# Substitutions in a minibinder against ribosomal silencing factor RsfS

The target was ribosomal silencing factor RsfS from Tissierellia.

Target sequence: MNKLDIILKVLDDRKAEDVNVLELKDSSIADTFVIATGTSVIQTKALADYIEEELDKNGFSLLSKEGLREGEWILMDADDIIIHIFTQRQREFYGIDDLWEE

Starting minibinder: MKEKIEKAKELLEKIEKIAPQDADVISKIKKAADKIKSEERINLAVKYLENLLKILRAGGAKPEDVRTFLKTVLIILQKQ

The predicted pose of the binder on its target:
């Protein structure tokens, strides 16, 4: 399985909601945002841990992580894939998905 | 494209006045903006920064989330 497939399978298996995959298309290097919702900060942190664990098992590593203290918005830099895990309230409040459509 | 880079810097200066604790990330974003070659990426970064400024002026954004927002903008511009 490729890196994106690993991430999406963890999100699906662990019942993340509203998973959205957004790609930058005018770049000479393709980058992908994966955006998902956890039902609580407990679940957002768990999703992040599961994703990191499965990536490590498959020979991938994260370059960085942000937002783990509170867990309302977790950013995981997996190099060509950037993972955003939100609680629903923070996803709606910051609205980063909508910025790609305009 | 040069207009969008200038716009991003203008927005970053306004954001820094409200969130001076993130001046380090903001400085890195300015440097990345000077080097960007992708019109799509600078356009997206400007949209993100406009949205962040609106959120900061309205209040209610958590400091950890503001920094995460700025890190997202840095990633958009830096990964060229």
């Amino acid at each position: 399985m490729n890196k994106l497939d690993i991430i999406l399978k963890v999100l699906d298996d662990r019942k993340a909601e509203d998973v959205n995959v957004l790609e930058l298309k005018d770049s000479s290097i393709a980058d992908t945002f994966v955006i998902a919702t956890g039902t609580s900060v407990i679940q957002t942190k768990a999703l992040a841990d599961y994703i990191e664990e499965e990536l490590d098992k498959n020979g991938f590593s994260l370059l960085s992580k942000e937002g783990l203290r509170e867990g309302e918005w977790i950013l995981m830099d997996a190099d060509d894939i950037i993972i955003h895990i939100f609680t629903q309230r923070q996803r709606e409040f910051y609205g980063i998905d909508d910025l790609w459509e305009e | 494209m040069k207009e969008k880079i200038e716009k991003a810097k203008e927005l970053l200066e306004k954001i820094e006045k409200i969130a001076p604790q993130d001046a380090d990330v903001i400085s890195k974003i300015k440097k990345a903006a000077d080097k960007i070659k992708s019109e799509e990426r600078i356009n997206l970064a400007v949209k993100y920064l406009e949205n962040l400024l609106k959120i900061l002026r309205a209040g209610g954004a958590k400091p950890e989330d503001v920094r995460t927002f700025l890190k997202t903008v840095l990633i958009i511009l830096q990964k060229q």

All structures and changes in binding described here were predicted, not measured.

## 1. K47P

Lys47, in the binder's third helix, lay against the target's Leu99 and Glu102 and hydrogen-bonded to the Glu102 backbone. The candidate ranked lower than the starting design, which remained the reference. Proline only grazed Leu99 and, lacking an amide hydrogen, probably also strained the helix.

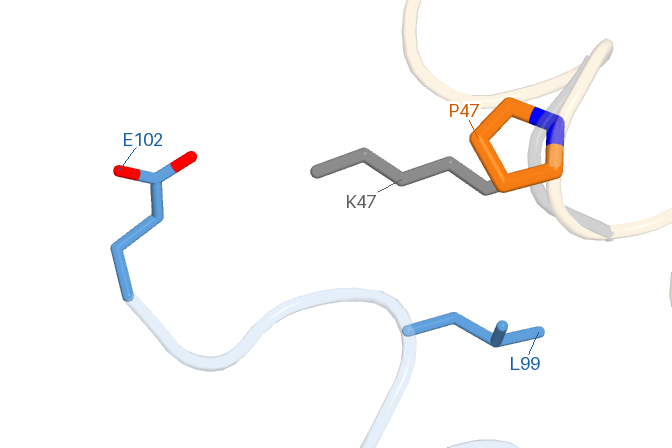
K47P beside the target's Leu99 and Glu102, with the old side chain gray, the new one orange and target residues blue. Each close-up shows one of several predicted models, with close polar atoms joined by dashes; a bond that most other predictions lack is treated as absent in the text.

## 2. I75G

The binder's Ile75, in helix 4, rested on the target's strand residues Leu75 and Ile82. With glycine there, the design ranked far lower. The position lost all steady contact, presumably leaving a hydrophobic patch uncovered and the helix less stable.

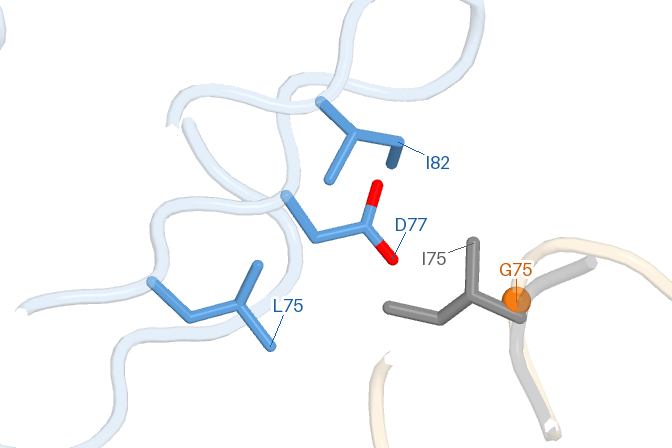
I75G with the target's Leu75, Asp77 and Ile82.

## 3. I76E

Next along helix 4, Ile76 sat against the target's Phe33. This candidate underperformed by a wide margin in silico. Glutamate gave up the aromatic contact and approached the target's Asp31, so lost packing and charge repulsion probably compounded each other.

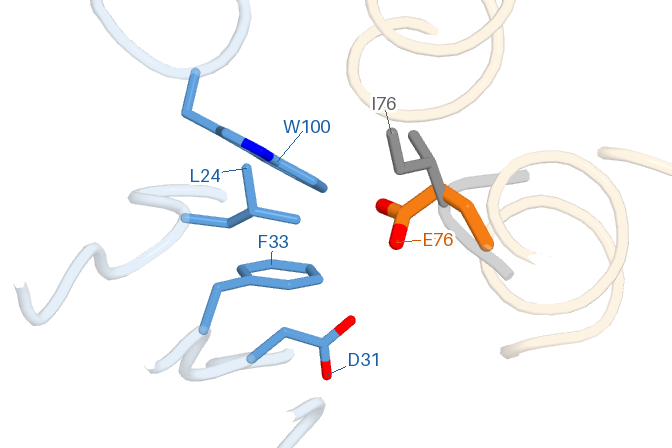
I76E with the target's Leu24, Asp31, Phe33 and Trp100.

## 4. G60Y

Gly60, in a binder loop, made only glancing contact with the target's Phe93. The substitution ranked lower. Tyrosine did pack against Phe93, but the binder's Lys62 lost its backbone hydrogen bond to the target's Tyr94, suggesting that the loop needed glycine's flexibility.

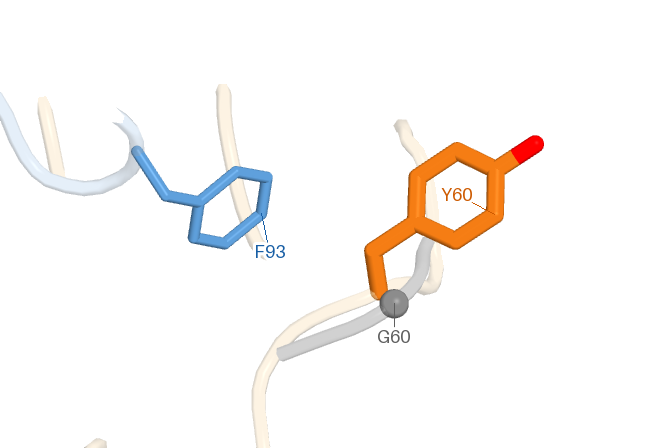
G60Y beside the target's Phe93.

## 5. K47Y

Tyrosine replaced the binder lysine that reached the target's Leu99 and Glu102, and the candidate underperformed the reference in silico. The ring kept only the Leu99 contact, while the binder's Tyr48 and Asn51 lost hydrogen bonds to the target's Trp100 and Tyr94. Like proline, tyrosine removed a positive charge beside the target's acidic tail, a possible shared cause.

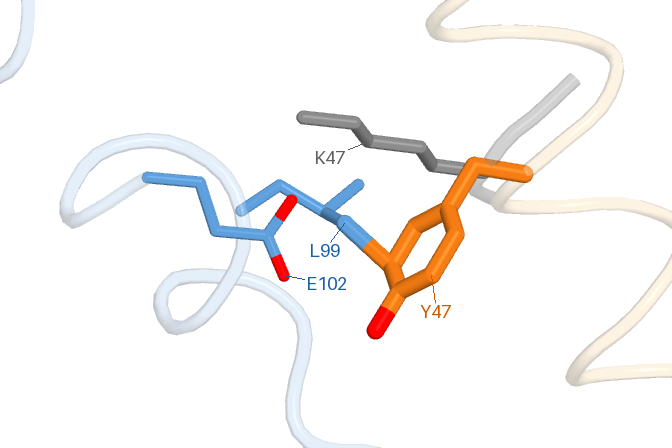
K47Y with the target's Leu99 and Glu102.

## 6. R41N

Arg41, in binder helix 3, leaned on the target's Leu24 and formed a salt bridge with its Asp31. Asparagine ranked lower. It found a hydrogen bond to the target's Ser28 and touched Ile29, but these apparently did not make up for the ion pair.

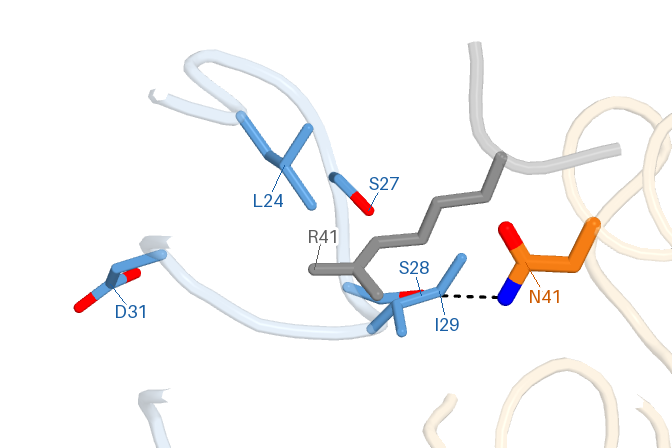
R41N with the target's Leu24, Ser28, Ile29 and Asp31.

## 7. I55V

Ile55 of binder helix 3 contacted the target's Phe93 and Tyr94. The ranking was essentially unchanged, and isoleucine was retained. Valine reached both rings, so the extra carbon seemed to matter little.

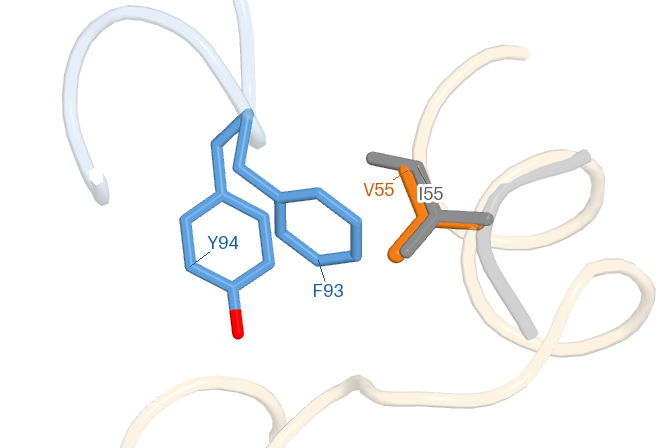
I55V against the target's Phe93 and Tyr94.

## 8. Y48L + I76M + Q80R

The binder's Tyr48 covered the target's Ile96 and Leu99 and hydrogen-bonded to Trp100. Binder Ile76 met the target's Phe33, and binder Gln80 skimmed its Ser27 and Ile29. Together the substitutions ranked lower.

Leu48 kept only the target's Leu99, Met76 held no steady contact, and Arg80 merely brushed the target's Ile29. The losses at 48 and 76 were plausible causes, but could not be separated.

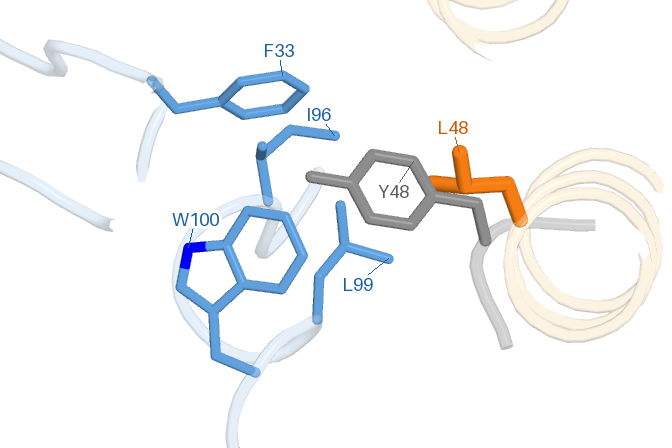
Y48L with the target's Phe33, Ile96, Leu99 and Trp100.

## 9. R41D + K47F + D65N

The binder's Arg41 paired with the target's Asp31, and its Lys47 reached the target's Leu99 and Glu102. Asp65, in binder helix 4, touched the target's Trp73 and Tyr94 and hydrogen-bonded to Gln90 and Tyr94, though it lay near the like-charged Glu72. The candidate ranked far lower.

The complex could not be modelled with confidence, leaving the new contacts unknown. An aspartate facing the target's Asp31 might have been repelled, but no single substitution could be blamed.

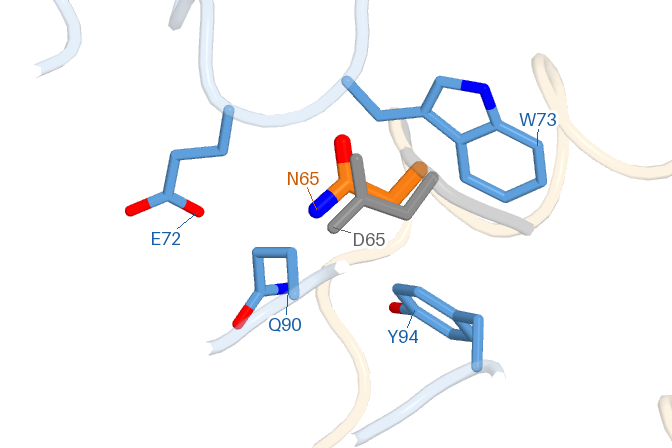
D65N, with the variant laid onto the reference pose, beside the target's Glu72, Trp73, Gln90 and Tyr94.

## 10. L44W + G60E + K62R

Leu44 of binder helix 3 rested on the target's Trp100, and binder Gly60 grazed its Phe93. In the same loop as Gly60, Lys62 formed salt bridges with the target's Glu70 and Glu72 and a backbone hydrogen bond to its Tyr94. In silico, the combination underperformed.

Trp44 added the target's Leu24 and Glu60 packed against its Phe93, but Arg62 formed neither salt bridge. The binder's Tyr48 also lost its hydrogen bond to the target's Trp100. The added bulk may have displaced existing contacts, though individual effects were unresolved.

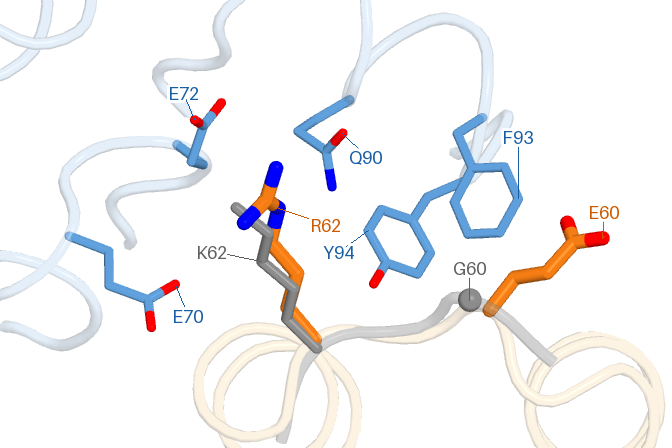
K62R + G60E with the target's Glu70, Glu72, Phe93 and Tyr94.

## 11. T68V

Thr68, in binder helix 4, lay on the target's Trp73 and Leu75. The candidate ranked higher and became the reference. Valine kept both contacts and added the target's Glu66. Exchanging a hydroxyl for a methyl preserved the shape and probably suited this largely nonpolar surface better.

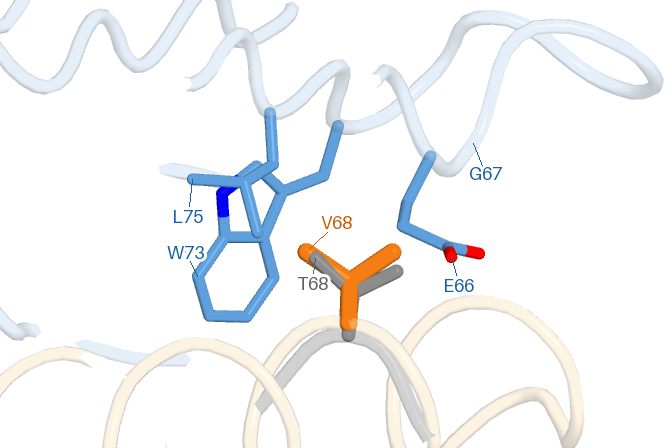
T68V with the target's Glu66, Gly67, Trp73 and Leu75.

## 12. I75L

In the new reference, the binder's Ile75 touched the target's Leu75, Asp77 and Ile82. Leucine outperformed it in silico and was carried forward alongside T68V. Its partners were the same, so the contacts alone did not explain the gain. Leucine's different branching or greater helix propensity may have helped.

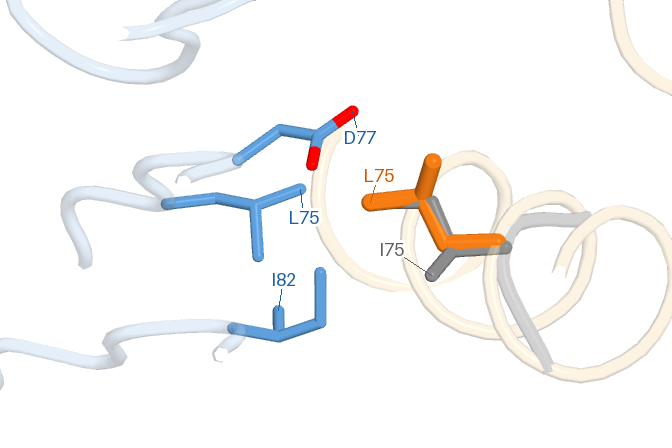
I75L against the target's Leu75, Asp77 and Ile82.

## 13. E39I

Glu39, in binder helix 3, had no lasting contact with the target. The candidate ranked level with the reference and was not adopted. Isoleucine likewise stayed clear of the target, consistent with a position outside the interface.

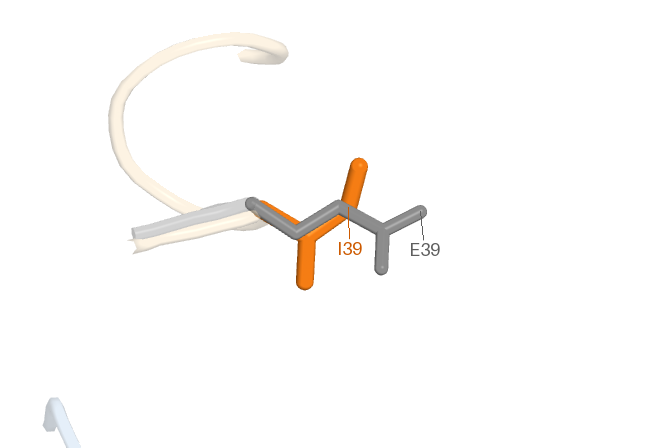
E39I, with no target residue near enough to be drawn.

## 14. R41K

The binder's Arg41 now contacted the target's Leu24 and formed salt bridges with both Asp26 and Asp31. Lysine ranked about the same, and arginine stayed. It lost the Asp26 bridge but preserved the Leu24 and Asp31 interactions. Given the asparagine result, a long cation reaching Asp31 seemed to be what counted.

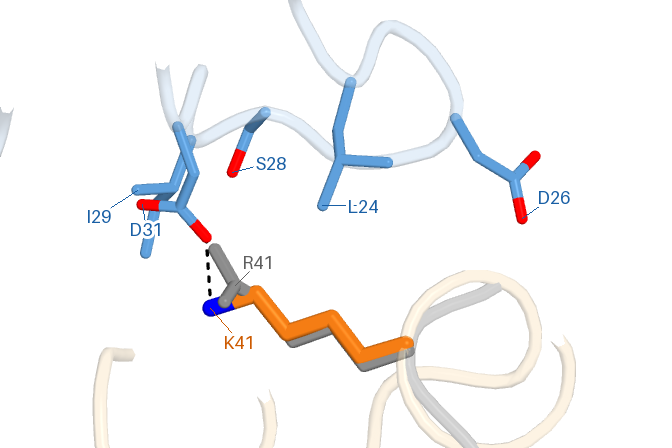
R41K with the target's Leu24, Asp26 and Asp31.

## 15. I55Q + K71A + L75F

The binder's Ile55 lay on the target's Phe93 and Tyr94. In helix 4, its Lys71 formed a salt bridge with the target's Glu66, and its Leu75 met the target's Leu75, Asp77 and Ile82. This set ranked far below the reference.

Gln55 kept both rings and hydrogen-bonded to the target's Phe93 backbone, while Ala71 lost the salt bridge. Phe75 left the target's Leu75 and spread across its Asp31, Phe33, Asp77, Ile81 and Ile82. The missing ion pair, an oversized ring or a polar group against the aromatics could each have contributed.

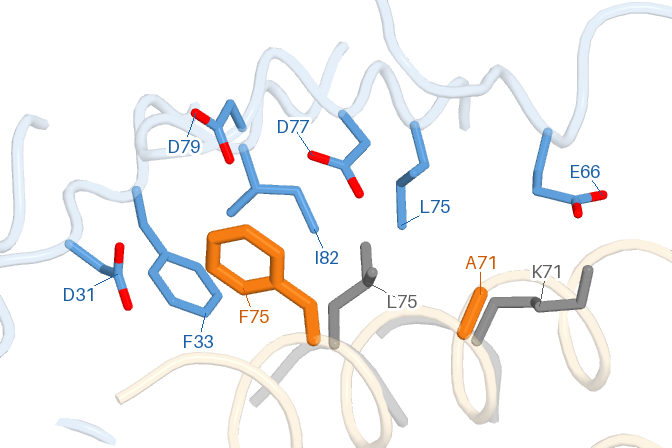
L75F + K71A with the target's Phe33, Glu66, Leu75, Asp77 and Ile82.

## 16. E39I + N51R + K62I

The binder's Glu39 made no steady contact, while Asn51, in the same helix, touched the target's Leu99 and hydrogen-bonded to its Tyr94 backbone. Binder Lys62 had a salt bridge to the target's Glu72 and a backbone hydrogen bond to its Tyr94. The candidate outperformed the reference in silico, and all three substitutions were kept.

Arg51 preserved asparagine's contacts and added a hydrogen bond to the target's Gly95 backbone. Ile62 gave up lysine's polar interactions and packed against the target's Glu70 and Glu72, while Ile39 remained out of contact. Since E39I alone had been neutral, the gain probably came from N51R, K62I or both.

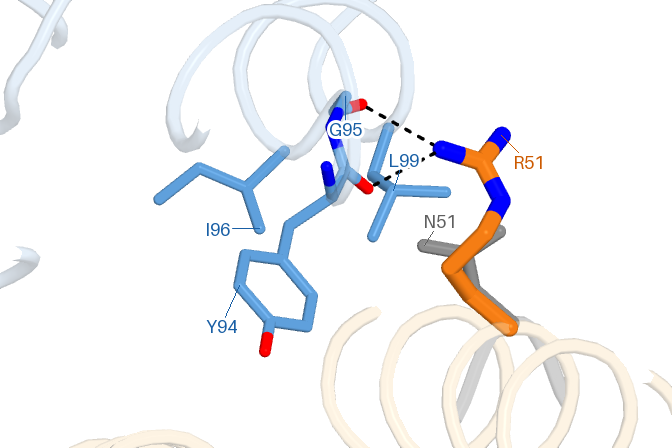
N51R with the target's Tyr94, Gly95, Ile96 and Leu99.

## The resulting design

The best design carried E39I + N51R + K62I + T68V + I75L. It ranked far higher than the start, and its interface was predicted with confidence.

Final sequence: MKEKIEKAKELLEKIEKIAPQDADVISKIKKAADKIKSIERINLAVKYLERLLKILRAGGAIPEDVRVFLKTVLLILQKQ

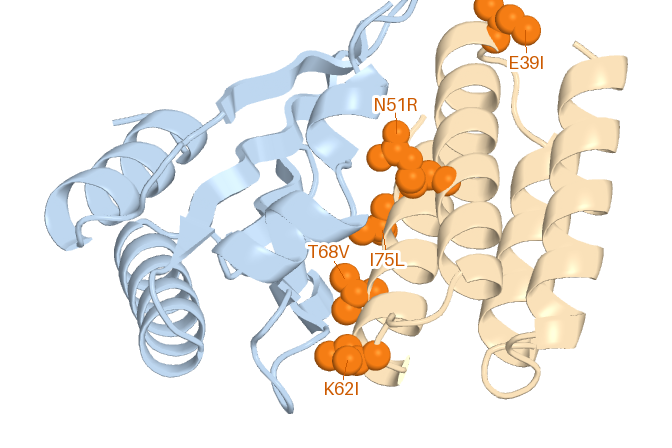
The final complex, with the target pale blue, the binder pale orange and side chains differing from the start as orange spheres.

## What the predictions favored

Binder helix 4 covered the target's nonpolar strand surface, where the predictions favored medium-sized aliphatic side chains: Val68 on the target's Trp73 and Leu75, binder Leu75 on the target's Leu75 and Ile82, and Ile76 on its Phe33. The binder's Phe69 and Thr72 completed this face but were never varied.

Helix 3 covered the target's C-terminal region, with Leu44 and Tyr48 against the target's Leu99 and Trp100, and isoleucine or valine at 55 against its Phe93 and Tyr94. The best design also had Arg51 bonding to the target's backbone and Ile62 in the following loop, although neither was tested alone.

Around the edge, the predictions favored arginine or lysine at binder position 41, facing the target's Asp31, and lysine at 47. The binder's Lys71 and Lys79 paired with target carboxylates, and its Asp65 hydrogen-bonded to the target's Gln90 and Tyr94, but their individual importance was not established.

The predictions argued against removing the side chain at binder position 75, putting an acid at 76, using proline or tyrosine at 47, shortening 41 to a neutral residue, or replacing Gly60 with a bulky one. Extra contacts from a larger side chain were no guarantee of better predicted binding.